The target is a STAS/SEC14 domain-containing protein from an Anaerolineae bacterium, possibly a single domain of it, and the binder is an antibody Fv. All structures and outcomes here are computed, and none has been tested by experiment.

Target: MTEKHHIEWDNLDKTVVLQTYEKGAGKADIYQMADKSAEMLNEVDHTVHLIIIEPVSRSVVSPTELKYLDKKVPPNQGMVMLVGGDKFSEIVKTIGDNLNNKAVANLRFVQTPEEARQYLVDELGVAYP

Starting design: VH: EVQLVESGGGLVQPKGSLKLSCAASGFTSNNPATNWVRQAPGKGLEWVARIRSEYGNYVTYYADSVKDRFTISRDDSQSMLYLQMNNLKTEDTAMYYCVRNLGQYWGQGTSVTVSS VL: DIQMTQSPASLSASVGETVTITCRASGNILLDVAWFQQKQGKSPQLLVYNAAVLADGVPSRFSGSGSGTQYSLKINSLQPEDFGSYYCQHSSNNSWTFGGGTKLEIK

Computed backbone of the complex, before any changes:
Amino acid sequence: MTEKHHIEWDNLDKTVVLQTYEKGAGKADIYQMADKSAEMLNEVDHTVHLIIIEPVSRSVVSPTELKYLDKKVPPNQGMVMLVGGDKFSEIVKTIGDNLNNKAVANLRFVQTPEEARQYLVDELGVAYP
Amino acid sequence: EVQLVESGGGLVQPKGSLKLSCAASGFTSNNPATNWVRQAPGKGLEWVARIRSEYGNYVTYYADSVKDRFTISRDDSQSMLYLQMNNLKTEDTAMYYCVRNLGQYWGQGTSVTVSS
Amino acid sequence: DIQMTQSPASLSASVGETVTITCRASGNILLDVAWFQQKQGKSPQLLVYNAAVLADGVPSRFSGSGSGTQYSLKINSLQPEDFGSYYCQHSSNNSWTFGGGTKLEIK
Repeated sequence: MTEKHHIEWDNLDKTVVLQTYEKGAGKADIYQMADKSAEMLNEVDHTVHLIIIEPVSRSVVSPTELKYLDKKVPPNQGMVMLVGGDKFSEIVKTIGDNLNNKAVANLRFVQTPEEARQYLVDELGVAYP
Repeated sequence: EVQLVESGGGLVQPKGSLKLSCAASGFTSNNPATNWVRQAPGKGLEWVARIRSEYGNYVTYYADSVKDRFTISRDDSQSMLYLQMNNLKTEDTAMYYCVRNLGQYWGQGTSVTVSS
Repeated sequence: DIQMTQSPASLSASVGETVTITCRASGNILLDVAWFQQKQGKSPQLLVYNAAVLADGVPSRFSGSGSGTQYSLKINSLQPEDFGSYYCQHSSNNSWTFGGGTKLEIK
């Protein structure tokens, strides 16, 4: 089975992590991404923001998956910028509102990765490259 | 210590002009996007204008009520932001605030009164 | 353009009570809501951003919630310093929009 997720530092200061899901990503990819992200954020002692790129197809995040994600959120995780998320906002909204979950508490929806980067620079003082 | 300090307010006649300044200090990273927000006496908050960071190519946006009359600008080398206000109207009478970082930082405001 | 309708316009409450202030957006704003407190004669202060995230230094008796078009600010166990005006705000990449405000007065 081929992994359908990728994670990397998005900037030189290591204040932003880019998470990319490919078409067909499933539950295992979500859990592995959360684990890898926690490992990367634990390498630094400052706030790290996330940019998450989803494919056009959307998956429903179950209560069990949200509970796992909640437990894996490191204390230094900042904003979560969800790229391409305007169509699954109803699903995330419903689950997030009812769970008070750290994985979705700092969530913001944008249309492109560049919009995410622009928000982080303009509003939170992040530096690029 | 992070600070925003507005200046340049005062009494001006209708159709007159005034230039507001906002001095920023204590910001140690990029110069973020900056907004001007105003509040007429006894009224609510009204967004006026926004200028993006250098990363955003300094793109500007304006509320419809001030478009074509007001110009927002910045000089990052001096840590200054400006609001040039032309063709002033009595409804522009307000306290004017500069605001950064999602509203985490507000200046104390500068008062503009447009009256004959 | 998104409009923000804030209610109530004014509210009287006693110290120790719990109050809720509501904002309704004219369209889905995807959690892009902030809440500000303004005490008389002072600049506004950020309480909540992204609908539910408390700003640094804000007491935990404040909480934000909501989704889609309807958002709320809840203040548990009101303190004397909580009286003043409250504004919701939606931000987009291009512009900001404030609600009409709620004046919270001591009963």

Numbering runs sequentially along each chain, and residues without a VH or VL label are the target's.

VH sits on the helix spanning Glu114 to Leu124. VH Arg50 forms salt bridges with Asp122 and Glu123, while VH Arg52, Ser53 and Ala33 converge on Asp122. VH Tyr55 lies along the helix, and VH Leu102 rests against Tyr119 and Glu123. VL meets the strand residue Arg108 and the loop residues Met79 and Asn106. This design is the first reference.

## Round 1: VL 28 and 32

VL N28Y with VL D32F leaves the binder far weaker in prediction. VL Asn28 has no steady contact, but VL Asp32 in CDR-L1 pairs with Arg108, and phenylalanine cannot supply that negative charge. Losing the salt bridge is a plausible cause, though the variant has no reliable pose to confirm it.

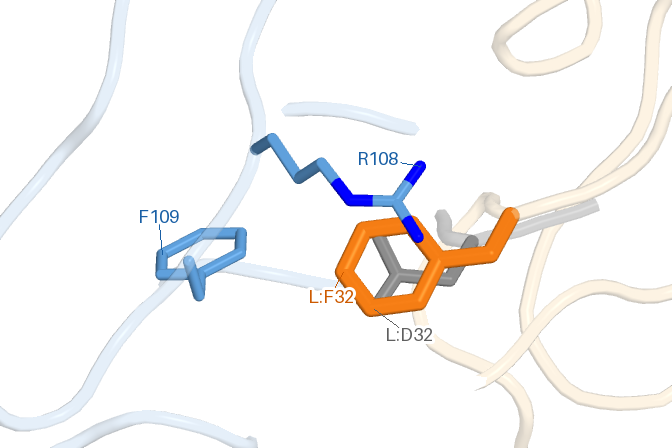
VL D32F beside Arg108 and Phe109, with the old side chain gray, the new one orange and target residues blue. Dashes in these pictures mark polar contacts in a single prediction; only those that persist from model to model count as bonds in the text.

## Round 2: VH 102 and VL 30

With VH L102F and VL L30M, the binder likely ranks far below the reference. VH Leu102 in CDR-H3 lies against Tyr119 and Glu123, while VL Leu30 only grazes Phe109. Both replacements stay hydrophobic but alter shape. No dependable pose emerges, so the contacts cannot explain the drop.

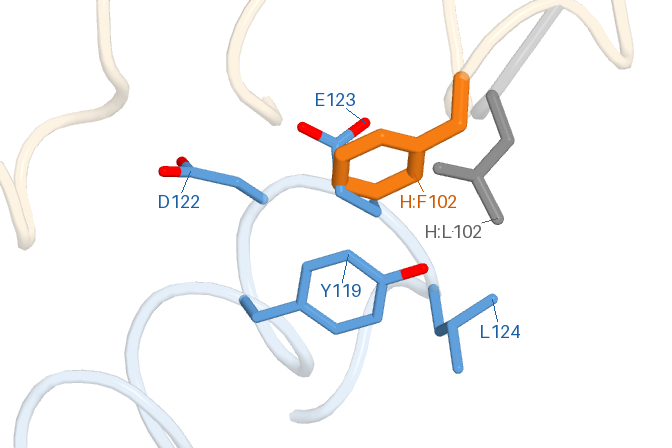
VH L102F, overlaid on the reference pose, near Tyr119, Glu123 and Leu124.

## Round 3: VH 102 and VL 30 again

The changes are VH L102P and VL L30Y, and the predicted hold on the target is far looser. Proline restricts the CDR-H3 backbone and removes its amide hydrogen, while tyrosine adds bulk near Phe109. Either could disturb the fit, but the variant's placement is too uncertain to tell.

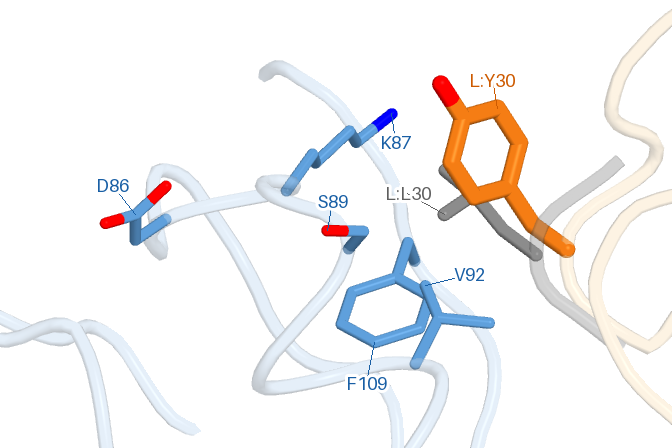
VL L30Y with Asp86, Lys87, Ser89, Val92 and Phe109.

## Round 4: VH 30 and 53

My guess from the modelling is that VH N30Y with VH S53Y greatly weakens binding. In the reference, VH Asn30 hydrogen-bonds to the Val126 backbone and VH Ser53 to Asp122. Large rings may not fit where these small polar groups sit so close to the target, though no trustworthy pose is available to check.

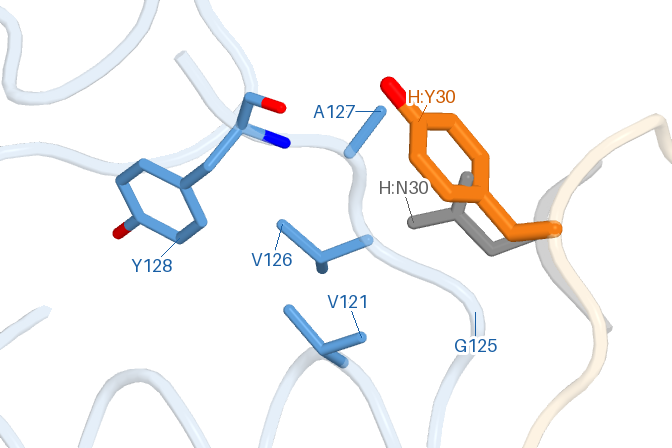
VH N30Y, overlaid on the reference pose, near Gly125, Val126 and Ala127.

## Round 5: VH 102 and VL 33

Once VH L102Y and VL V33L are introduced, the binder is predicted to bind more tightly. VH Tyr102 trades leucine's Tyr119 contact for Leu124, stays against Glu123 and hydrogen-bonds to it through the backbone. VH Asn101 now bonds to the Glu123 backbone, and VL Asn50 moves from Met79 to a hydrogen bond with Arg108.

The added bonds may explain the gain. VL residue 33 has no steady contact either way, but could act indirectly. Both changes enter the reference.

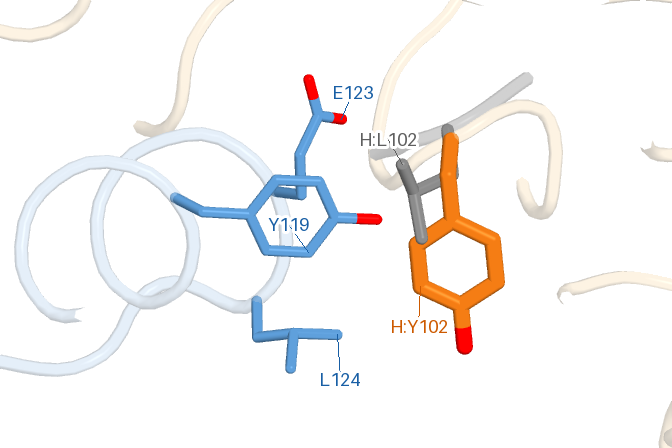
VH L102Y with Tyr119, Glu123 and Leu124.

## Round 6: VH 34 and 102, VL 52

Against the target, the variant with VH T34S, VH Y102L and VL A52G is predicted to perform worse than the reference. VH Leu102 regains Tyr119 but gives up Leu124 and the hydrogen bond to Glu123. VL Gly52, lacking alanine's methyl, only brushes Leu99, and VH residue 34 stays out of steady contact. The links from VH Arg50 to Asp122 and VL Asn50 to Arg108 also go, so the cost may be spread widely.

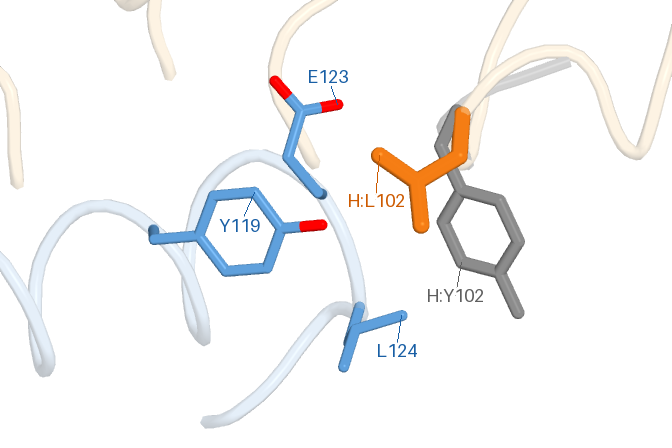
VH Y102L with Tyr119, Glu123 and Leu124.

## Round 7: VH 34 and 102

VH T34S with VH Y102L leaves a weaker predicted binder, so the previous drop does not require VL A52G. VH Leu102 touches Tyr119, Glu123 and Leu124 but again lacks the hydrogen bond to Glu123. That loss may matter, although an indirect effect of VH Ser34 remains possible.

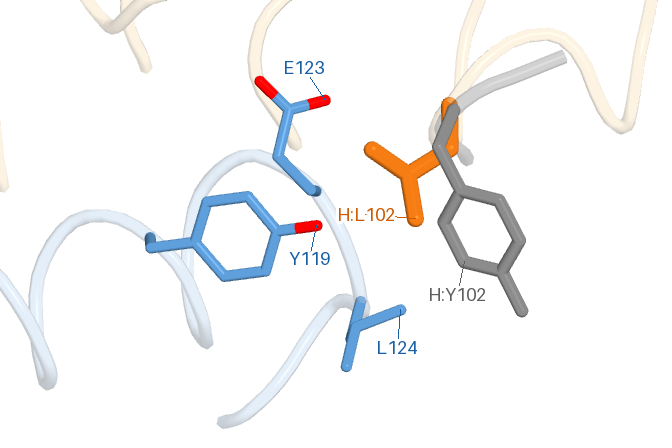
VH Y102L beside Tyr119, Glu123 and Leu124.

## Round 8: VH 101 and 102

With VH N101G and VH Y102L, the binder likely ranks above the reference. VH Gly101 gives up asparagine's hydrogen bond, but VH Leu102 now bonds backbone to backbone with Glu123 while contacting Tyr119 and Leu124. VH Gln104 also bonds to the Glu123 backbone. VL Asn50 returns to Met79, and VH Arg50 loses Asp122.

Comparison with round 7 suggests that glycine's flexibility lets CDR-H3 settle against the helix end, though VH T34S is also absent here. Both changes are carried forward.

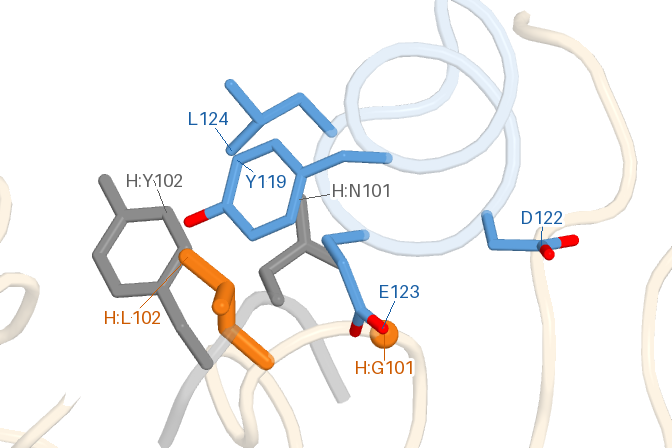
VH Y102L and N101G with Tyr119, Asp122, Glu123 and Leu124.

## Round 9: VH 50 and 104, VL 28

The changes are VH R50E, VH Q104Y and VL N28H, and the computed hold is much looser. VH Glu50 puts a negative charge where arginine pairs with Glu123, and VH Tyr104 removes the amide that bonds to that residue's backbone. VL Asn28 merely skims Glu90. Charge repulsion is my leading suspect, but no credible pose results and no change is isolated.

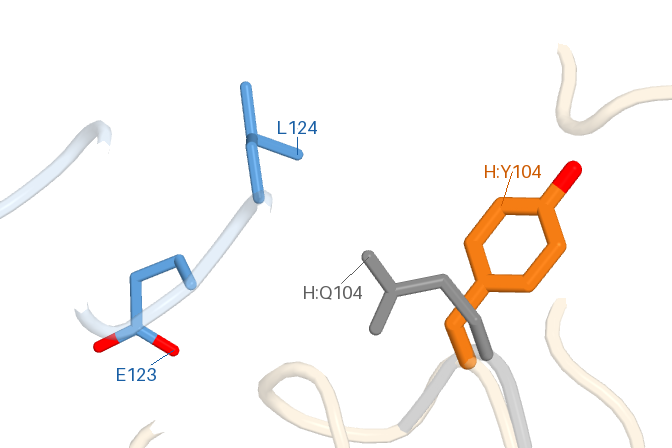
VH Q104Y, overlaid on the reference pose, near Glu123 and Leu124.

## Round 10: VH 30, VL 28 and 49

I expect that VH N30S, VL N28G and VL Y49G together weaken binding greatly. VH Ser30 preserves hydrogen bonding to the Gly125 and Val126 backbone, and VL Gly28 loses only a glancing contact. VL Gly49, however, strips a framework ring from Met79. Neighboring VL Asn50 leaves Met79 and Arg108 for the Ala105 backbone. Uncovering the hydrophobic methionine seems the likeliest cost.

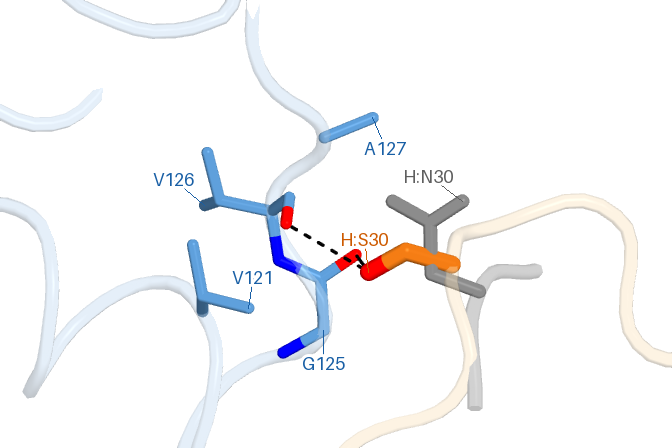
VH N30S with Val121, Gly125, Val126 and Ala127.

## Round 11: VH 53 and VL 31

Once VH S53R and VL L31E are introduced, the binder becomes far weaker in the model. Arginine might seem suited to Asp122, and glutamate to Lys93, which VL Leu31 touches. Yet the variant finds no convincing pose. VH Ser53 holds Asp122 with both backbone and hydroxyl, a short-range arrangement that a long side chain may disrupt.

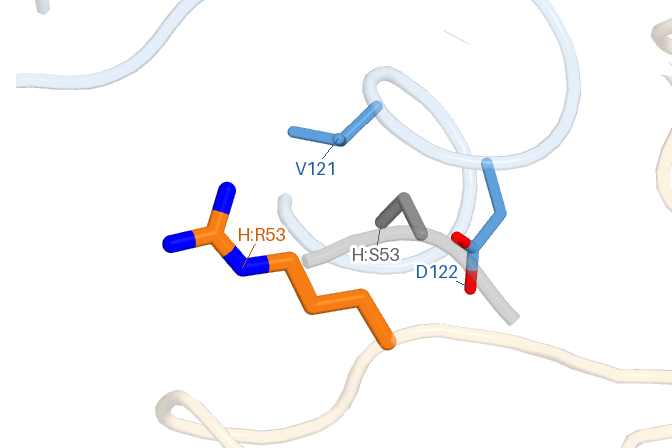
VH S53R, overlaid on the reference pose, near Val121 and Asp122.

## Round 12: VH 101 and 102

The variant with VH G101Y and VH L102N is expected to perform worse against the target than the reference. VH Tyr101 adds contact with Glu123, Leu124 and Gly125. Polar VH Asn102 keeps a hydrogen bond to Glu123 but leaves Tyr119 and Leu124, and VH Gln104 loses its bond. The ring's extra contact apparently does not repay the disturbance to the loop.

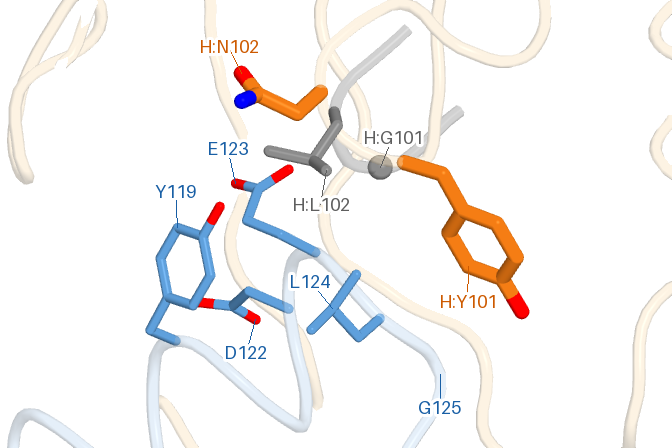
VH L102N and G101Y with Tyr119, Glu123, Leu124 and Gly125.

## Round 13: VH 32 and 53

VH P32K with VH S53N leaves a much weaker binder by prediction, with no settled pose. Both original residues touch Asp122. Lysine sacrifices proline's compact rigidity in CDR-H1, and asparagine, though polar, is larger than serine. Together with rounds 4 and 11, this hints at little room around VH Ser53, although it is never changed alone.

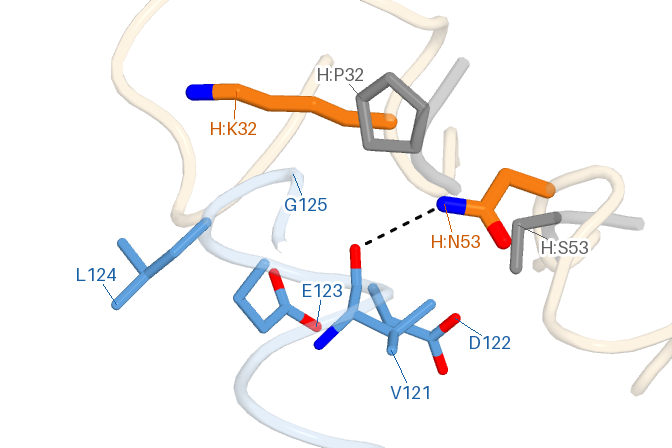
VH P32K and S53N with Val121, Asp122 and Glu123.

## Round 14: VH 55 and 102, VL 31

With VH Y55R, VH L102I and VL L31P, the binder likely ranks above the reference. VH Arg55 in CDR-H2 replaces tyrosine's hydrogen bond to Glu114 with a salt bridge. It still lies against Arg117, Gln118, Val121 and Tyr128, despite sharing Arg117's charge. VH Ile102 keeps the backbone bond to Glu123 but leaves Tyr119 and Leu124.

VL Pro31 loses Lys93, while VL Tyr49 gains Leu124 and VL Val53 gains Met79. The salt bridge and added VL packing plausibly help, but the credit cannot be divided. All three changes are kept.

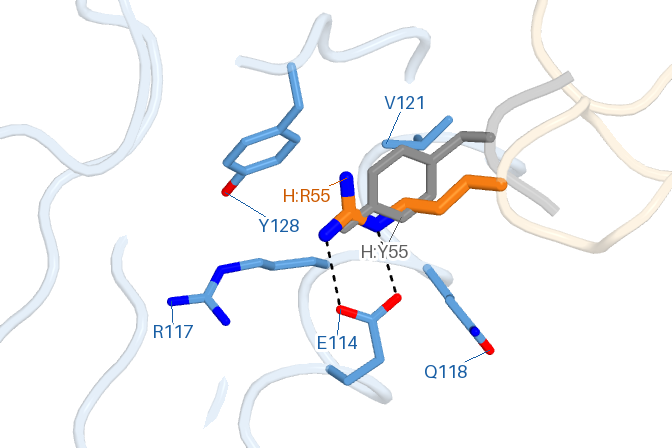
VH Y55R with Glu114, Arg117, Gln118, Val121 and Tyr128.

## The design and its site

The best design comes from round 14 and carries VH Y55R, N101G and L102I with VL L31P and V33L. It is predicted to bind far better than the start, with a confidently modelled interface.

Final design: VH: EVQLVESGGGLVQPKGSLKLSCAASGFTSNNPATNWVRQAPGKGLEWVARIRSERGNYVTYYADSVKDRFTISRDDSQSMLYLQMNNLKTEDTAMYYCVRGIGQYWGQGTSVTVSS VL: DIQMTQSPASLSASVGETVTITCRASGNILPDLAWFQQKQGKSPQLLVYNAAVLADGVPSRFSGSGSGTQYSLKINSLQPEDFGSYYCQHSSNNSWTFGGGTKLEIK

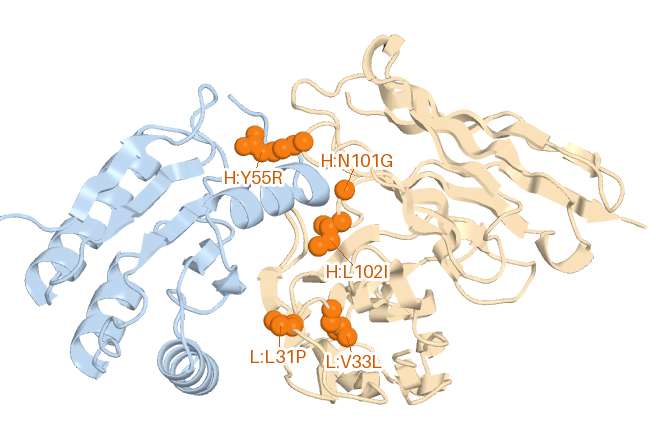
The whole final complex, with the target pale blue, the binder pale orange and side chains that differ from the start as orange spheres.

The predictions favor a binder anchored on Asp122 and Glu123, with arginines at VH 50 and 52 and compact VH Pro32, Ala33 and Ser53 close in. VH Arg55 suits Glu114 while covering the helix face. In CDR-H3, they favor glycine at VH 101, a hydrophobic residue at VH 102 whose backbone bonds to Glu123, and glutamine at VH 104. On the VL side, they favor VL Asp32 and Asn50 facing Arg108, and VL Tyr49 and Val53 covering Met79.

Because the changes come in groups, the cautions are inferences. The predictions argue against enlarging VH Ser53, placing an acid opposite Glu123, removing the acid opposite Arg108 and stripping the ring from Met79.